A binder for this site on the Enterococcus NIF system FeS cluster assembly NifU N-terminal domain-containing protein faces a mixed chemical problem. The strands and loops present hydrophobic side chains close to charged ones, and covering the former sheds water that the latter may need replaced by polar partners. The binder here is a nanobody (VHH). None of its variants has been made or assayed, and all structures and binding effects are computed.

Target sequence: MKRIKDLQELVSYFSEDKTFIHDGYYRIRILDKETIELAFLVAGPCGDTLVHPQITVTLTESSALAIKLIDMYVTPPLFLTREESNKQEIDQQLDKLIEKFINIKNKNTTYS

Starting nanobody: EVQLVESGGGLVQAGGSLRLSCVASGITLGDNALAWYRQPPGNERDWVATIFDGSTNYADSVKGRFTVSRDNAKNTLYLQMNSLEPEDTATYYCWDFDYNIWGQGTLVTVSS

The two are predicted to dock like this:
């Protein structure tokens, strides 16, 4: 419930093209009617950007579920597809990423 | 049918080079997260390199010697291996995270 409300507000604020804000790049992509993708990205050693992480979320009116996670900045990279054995971990990662987006949005709007 | 097929393995002297290929059929590699793993004789499968979108990451033991790349026109993932060492002897596997499929492996033997 709270997660869906937070995500709806974030989707309206953040761009589908990565945007540097304070400590790294932020983007939210709408993949289809029920699926969004949140990413925080950092500069990589070769001039690329590395997701840290990127999380794919499935939305309904009543739920927001993390279904895939990629983290290219850690070694080895972290790859999670939602299953019973890892669902608590992937949902915790989503909560952390949502909070990161909320905090950076608040910082950015406070100084405008 | 969906499969990944590795090739390009063989016997090579220390200091030599090999290029491994992983050809996909039944799927399109596209922007998928793709990785190379290797399994040394009698050991567990170890991560080697990952390519996702426009970014790459490497295990410390291969950094600077190996290069992962993708050719979407040929639906092929590559691993260029230079300055090979006996410790690089392993069966090399490609992996597509998005479809969770593995190739059959190709054996690389590096002689001293």
């Amino acid at each position: 419930m709270k997660r869906i409300k937070d995500l709806q507000e974030l989707v309206s604020y953040f761009s589908e093209d990565k945007t540097f804000i304070h400590d790294g790049y932020y983007r939210i992509r709408i993949l289809d009617k029920e699926t969004i993708e949140l990413a925080f990205l950092v500069a990589g050693p070769c001039g690329d950007t590395l997701v840290h992480p990127q999380i794919t979320v499935t939305l309904t009116e009543s739920s927001a579920l993390a279904i895939k996670l990629i983290d290219m900045y850690v070694t080895p990279p972290l790859f999670l597809t939602r299953e019973e054995s890892n669902k608590q971990e992937i949902d915790q990662q989503l909560d952390k990423l949502i909070e990161k987006f909320i905090n950076i949005k608040n910082k950015n709007t406070t100084y405008s | 049918e969906v499969q990944l097929v590795e090739s390009g393995g063989g016997l090579v002297q220390a200091g030599g080079s090999l290029r491994l290929s992983c050809v996909a059929s039944g799927i399109t590699l596209g922007d998928n997260a793709l990785a190379w793993y290797r399994q040394p004789p009698g050991n567990e499968r170890d991560w080697v390199a990952t390519i996702f979108d426009g970014s790459t990451n490497y295990a410390d033991s291969v950094k600077g010697r190996f290069t992962v790349s993708r050719d979407n026109a040929k639906n092929t993932l590559y691993l260029q291996m230079n300055s090979l060492e006996p410790e690089d002897t392993a069966t090399y596997y490609c992996w597509d995270f998005d479809y969770n499929i593995w190739g059959q492996g190709t054996l690389v033997t590096v002689s001293s």

Numbering is sequential along each chain and follows no antibody scheme. Initially, the binder's CDR2 lies against target V51, I70 and M72, its CDR3 against F79 and L80, and its framework W47 against the loop from T75 to P77. Each variant is built on the best design so far and compared with it.

In the presence of F52L and T56K in CDR2 and D98R in CDR3, predicted binding is enhanced. L52 keeps the phenylalanine's hydrophobic contacts with target V51, I70 and M72, but leaves Q54. K56 gains a backbone hydrogen bond to target D48, and R98 preserves one to K68. Binder D53 now forms a salt bridge with target R29, and binder S55 bonds to the T49 backbone, while binder A33 and T50 lose their packing against F79. CDR2 may simply seat better, though no single mutation can be credited. All three are carried forward.

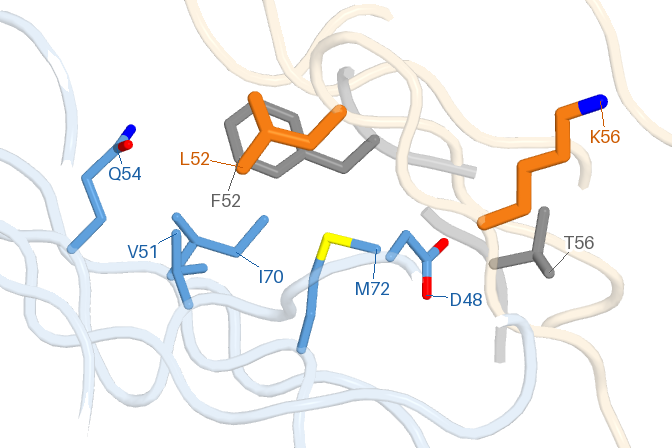
F52L and T56K beside target D48, V51, Q54, I70 and M72, with old side chains gray, new ones orange and target residues blue. The close-ups each come from a single predicted structure, whose polar contacts are dashed; a bond that most other predictions lack is treated as absent in the text.

The variant combining A33G in CDR1 with L52E and G54L in CDR2 is predicted to underperform the best design so far by a wide margin. No reliable bound structure emerges. A plausible cause is E52, which would press a carboxylate against the nonpolar target residues V51, I70 and M72. The variant is discarded.

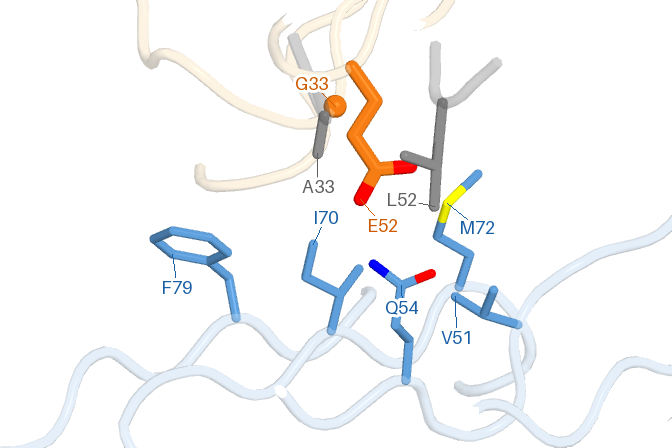
L52E and A33G with target V51, Q54, I70, M72 and F79.

For T50W and N57L, both in CDR2, predicted binding deteriorates sharply. The complex cannot be modelled with confidence. Binder T50 had rested on target M72, and N57 had hydrogen-bonded to that residue's backbone. Tryptophan may be too bulky here, and a leucine side chain cannot make the bond. Neither is kept.

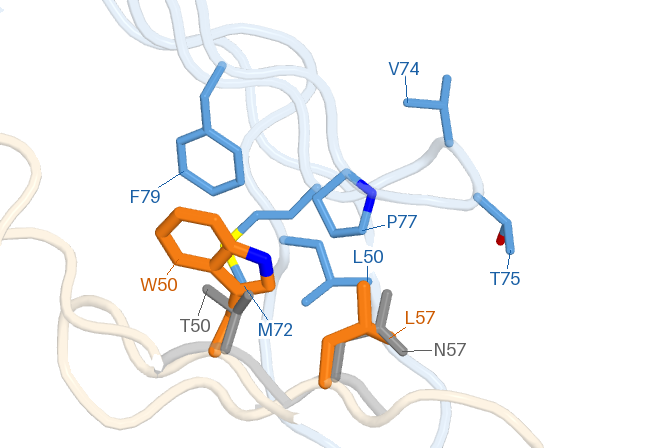
T50W and N57L with target L50, M72, V74, T75, P77 and F79.

With L52Y, D53W and S55Q in CDR2, predicted binding is greatly diminished. Y52 adds a hydrogen bond to target Q54, and Q55 lies against T49, L50 and M72 while bonding to the V51 backbone. However, W53 finds no lasting partner, so the salt bridge to target R29 disappears, and binder R98 loses its bond to K68. The new contacts apparently fail to compensate, and the variant is dropped.

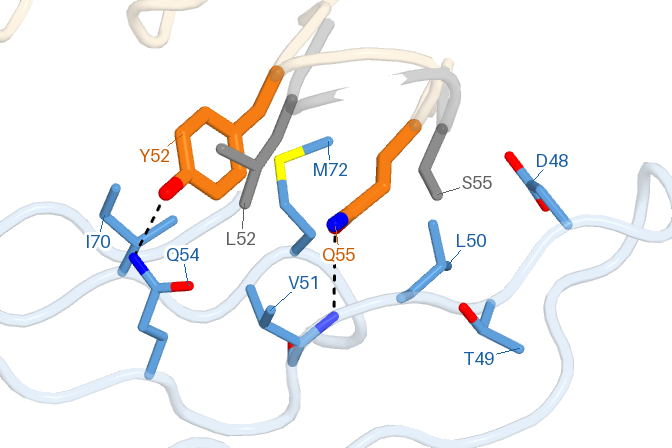
L52Y and S55Q with target D48, T49, L50, V51, Q54, I70 and M72.

The variant carrying S55F in CDR2 with F97Y and R98K in CDR3 falls far behind in the prediction. Its placement is uncertain. In the best design so far, binder F97 nestles among target K68, L69, F79 and L80, where an added hydroxyl might go unsatisfied. F55 also replaces a small hydrogen-bonding group with a large ring. These mutations are left behind.

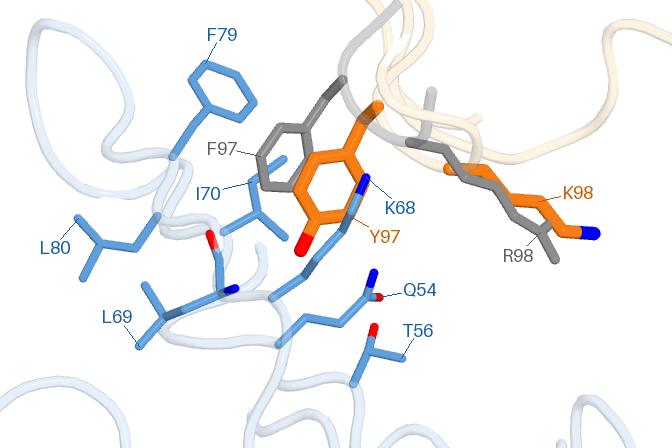
F97Y and R98K with target Q54, T56, K68, L69, I70, F79 and L80.

For K56N in CDR2 and R98Y in CDR3, predicted binding holds steady. N56 loses the backbone bond to target D48 and only grazes the surface. Y98 keeps the bond to target K68, as expected of an interaction that uses the main chain. Neither positive charge seems essential, but the best design so far stands.

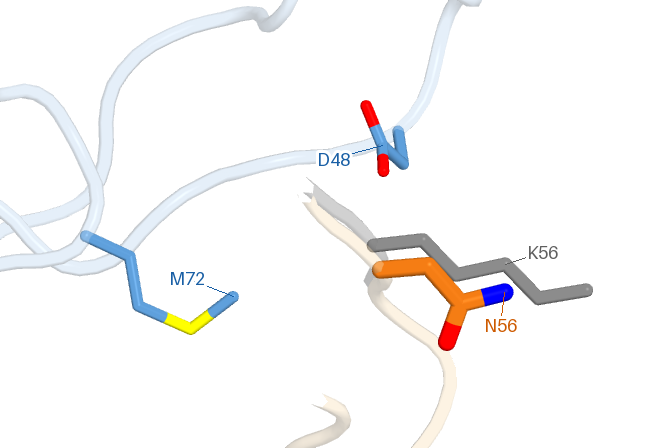
K56N with target D48 and M72.

In the presence of S55G and F97L, modelled binding is much weaker. No dependable binding mode is found. Glycine removes the binder hydroxyl that bonded to target T49 and may loosen CDR2. Leucine remains hydrophobic but lacks the flat ring that met target F79 and L80. The variant is rejected.

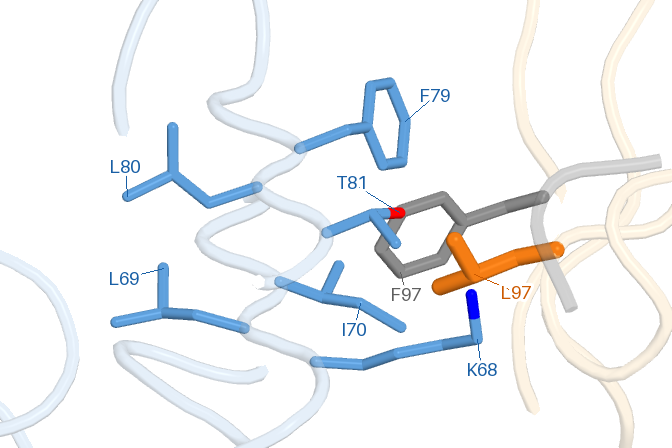
F97L with target K68, L69, I70, F79, L80 and T81.

The pair G54F and F97S is predicted to perform far below the best design so far, which stays in place. The variant has no convincing docked structure. Serine would leave most of the space beside target F79 and L80 unfilled. Binder G54 only brushed target D48, but replacing a glycine can also strain a loop.

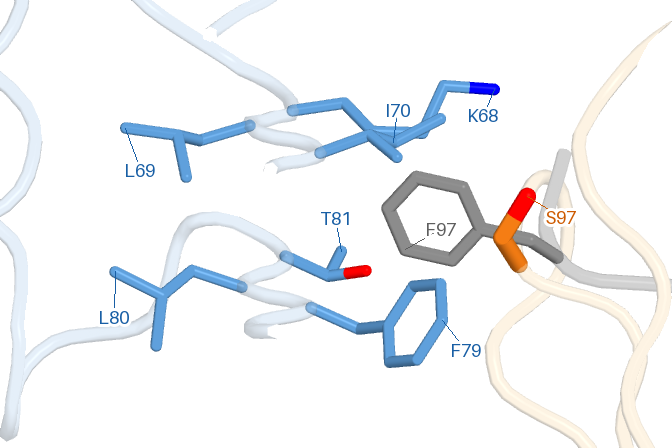
F97S with target K68, L69, I70, F79, L80 and T81.

For D31S and A33R in CDR1, computed binding deteriorates severely. The binder cannot be placed reliably. Its D31 had no persistent target contact, whereas A33 sat just within reach of target I70 and F79. A long, charged arginine beside those hydrophobic residues is the likelier problem. Both mutations are set aside.

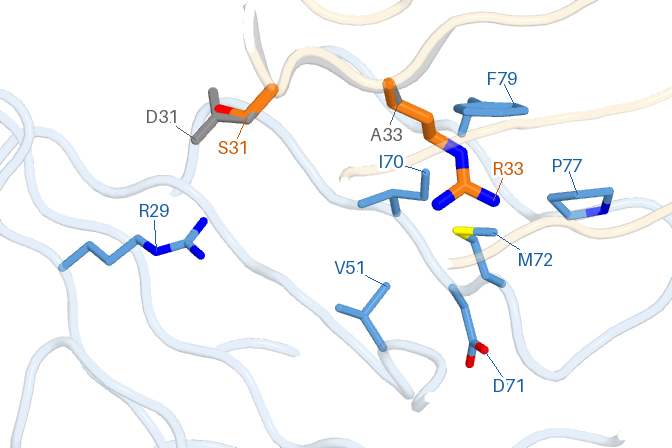
A33R and D31S, laid onto the earlier design's pose, with target R29, V51, I70, D71, M72, P77 and F79.

With D53E in CDR2 and W95L in CDR3, predicted binding is strongly diminished. E53 preserves the salt bridge to target R29, but L95 no longer holds the contact that tryptophan made with F79. Binder L52 also loses I70, and R98 its bond to K68. The large ring may therefore help position both loops. The variant is not retained.

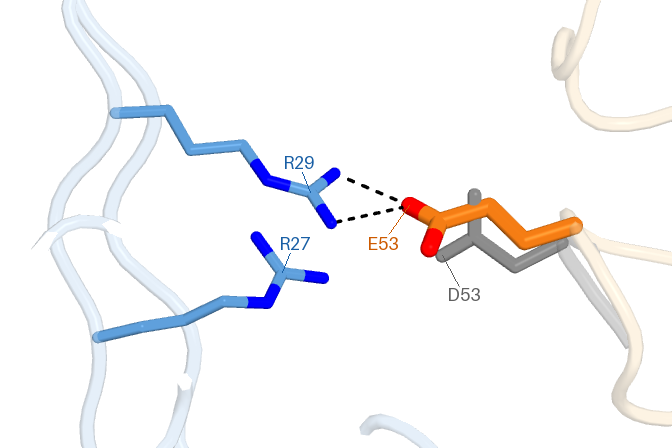
D53E with target R27 and R29.

The variant with L52I and F97W is computed to trail the best design so far by a long way, and is discarded. It yields no trustworthy complex. Both mutations preserve hydrophobicity while changing shape: isoleucine branches nearer the backbone, and tryptophan needs more room beside target F79 and L80. Either could spoil a close fit.

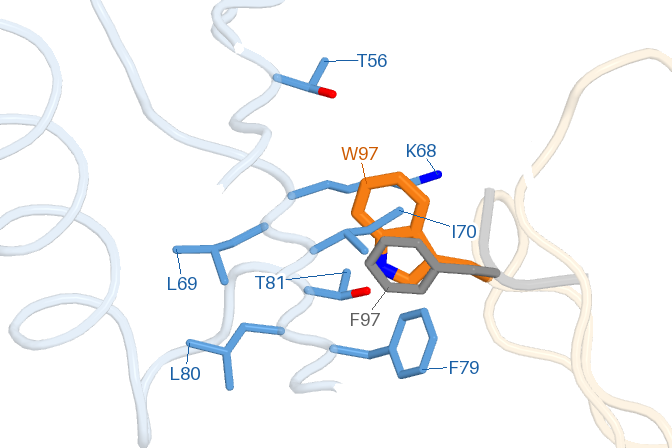
F97W with target T56, K68, L69, I70, F79, L80 and T81.

For D31Y in CDR1 with T50L and N57L in CDR2, predicted binding is about the same. Y31 makes no stable contact. Binder L50 spreads across target I70, M72, P77 and F79, and L57 meets M72 and P77. This added packing may offset the lost hydrogen bonds from binder positions 57 and 98. Since N57L is tolerated here, tryptophan at 50 becomes the stronger suspect in the earlier pairing. The best design so far is unchanged.

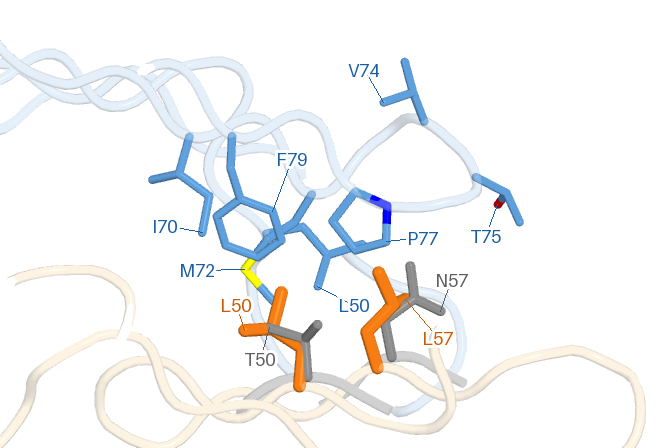
T50L and N57L with target L50, I70, M72, V74, T75, P77 and F79.

In the presence of D31G, D53E and G54D, predicted binding appears unaffected. G31 stays off the interface, D54 only skims target D48, and E53 maintains the salt bridge to R29. Either acid thus seems to serve at binder position 53, which points to W95L as the cause of the earlier loss with D53E. None of these mutations is adopted from this variant.

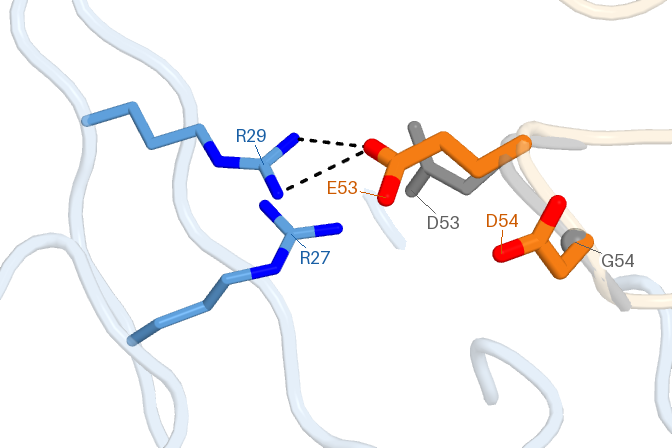
D53E and G54D with target R27 and R29.

The CDR3 pair W95I and F97L is predicted to underperform badly. No bound arrangement is well supported. Both original rings contacted target F79, and smaller aliphatic side chains probably cannot reproduce their broad surfaces. The rings are retained.

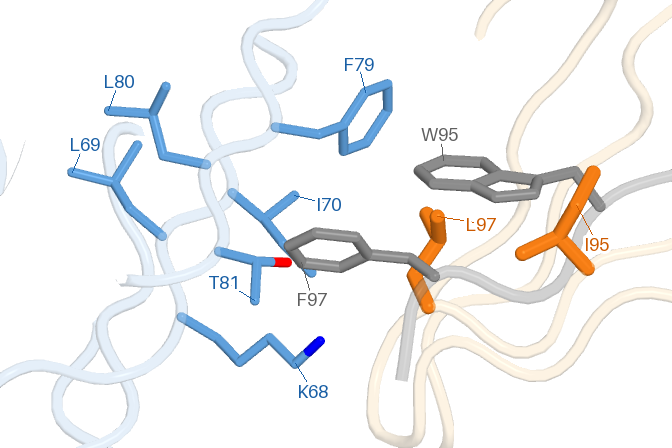
F97L and W95I with target K68, L69, I70, F79, L80 and T81.

For S55A in CDR2 and R98E in CDR3, predicted binding improves. A55 gives up the hydrogen bond to target T49 and settles against D48, so the serine hydroxyl is evidently dispensable. E98 keeps the backbone bond to target K68 and adds a salt bridge with it. Replacing a like charge with an opposite one is an attractive explanation, although the mutations are not separated. Both are carried forward.

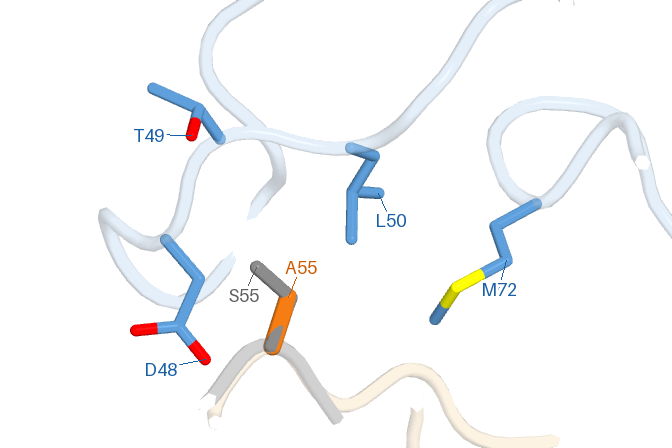
S55A with target D48, T49, L50 and M72.

With D31G in CDR1 and N57K in CDR2, predicted binding is enhanced. Binder N57 had touched target L50 and bonded to the M72 backbone. K57 lies along M72, bonds to the backbone of M72, Y73 and V74, and also bonds to T75. Its long chain and terminal ammonium group suit a loop offering oxygen acceptors. Binder W47 loses target T75, and binder Y58 loses target C46. Because G31 still makes no steady contact, lysine is the likelier source of the gain. Both mutations are kept.

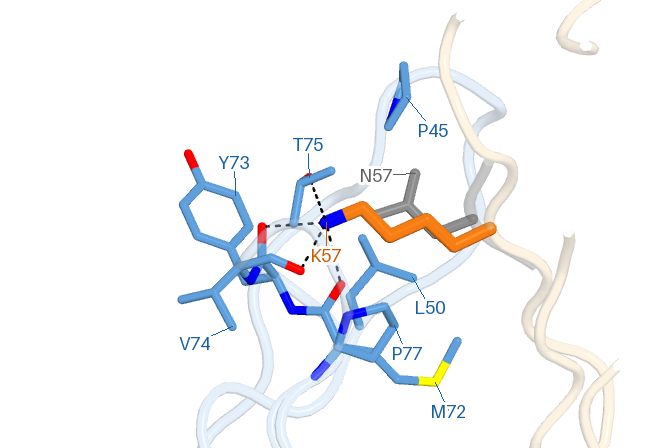
N57K with target P45, L50, M72, Y73, V74, T75 and P77.

The variant combining L52I, A55S and F97M is predicted to underperform the best design so far. The binder shifts on the target. I52 exchanges target V51 for F79, S55 moves to M72, and M97 retains only F79 of the phenylalanine's partners. Despite some new packing elsewhere, the salt bridge to target R29 and the backbone bond to D48 are lost, suggesting that hydrophobic shape helps align the polar contacts. The variant is dropped.

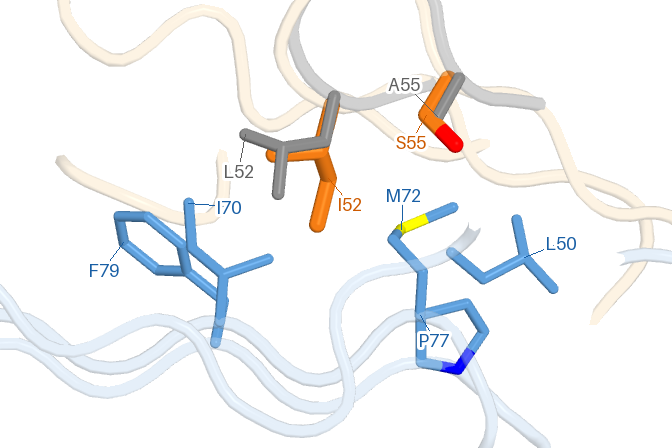
L52I and A55S, with the old binder laid onto the new pose, beside target L50, I70, M72, P77 and F79.

For L52N and F97H, predicted binding deteriorates greatly. N52 keeps target M72 but loses V51 and I70. H97 touches I70 and F79 and hydrogen-bonds to T81 and the L80 backbone, yet gives up packing against K68 and L80. These polar bonds seem a poor exchange for hydrophobic coverage, and neither mutation is kept.

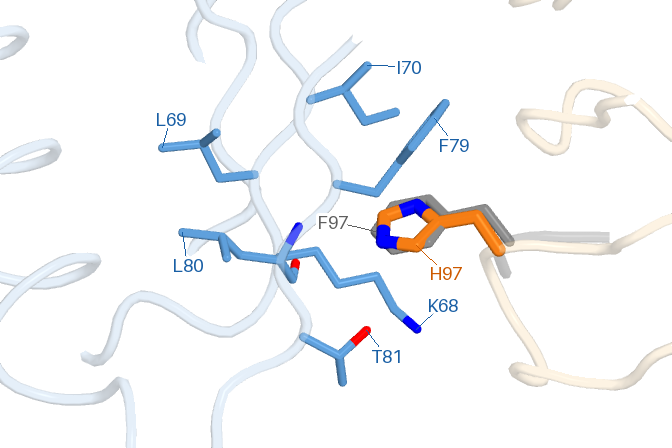
F97H with target K68, L69, I70, F79, L80 and T81.

The best design overall is the variant that introduced N57K. It differs from the start by D31G, F52L, S55A, T56K, N57K and D98E, and is predicted to bind far better, with a confidently modelled interface.

Final nanobody: EVQLVESGGGLVQAGGSLRLSCVASGITLGGNALAWYRQPPGNERDWVATILDGAKKYADSVKGRFTVSRDNAKNTLYLQMNSLEPEDTATYYCWDFEYNIWGQGTLVTVSS

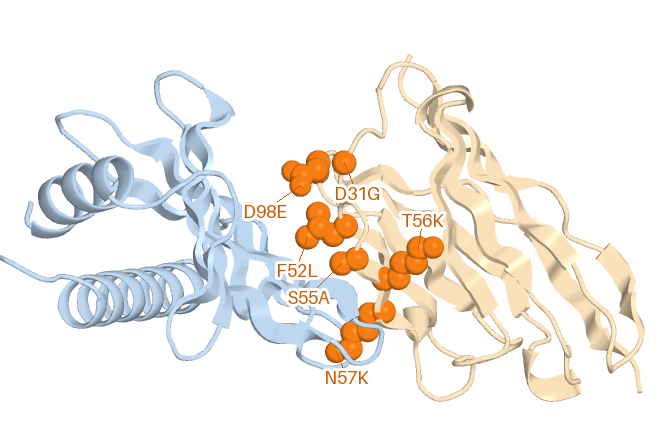
The whole final complex, with the target pale blue, the binder pale orange and side chains that differ from the start as orange spheres.

The predictions favor a closely fitted hydrophobic center covering target V51, I70, M72, F79 and L80. The binder supplies leucine at 52, tryptophan at 95 and phenylalanine at 97, supported by threonine or leucine at 50 and by W47 against the target's prolines. Every variant replacing W95 or F97 fares worse, although each carries other mutations too.

Around that center, the predictions favor an acid at binder position 53 for target R29, a small alanine at 55, and lysine at 57 for the target loop from M72 to T75. Binder positions 56 and 98 bond through their backbones and tolerate different side chains. Glutamate at 98 complements target K68, though that salt bridge does not persist in the final model. The changes to avoid are polar side chains at binder position 52, altered rings at 95 and 97, very bulky residues at 33 or 50, and new hydrogen bonds bought at the expense of hydrophobic packing.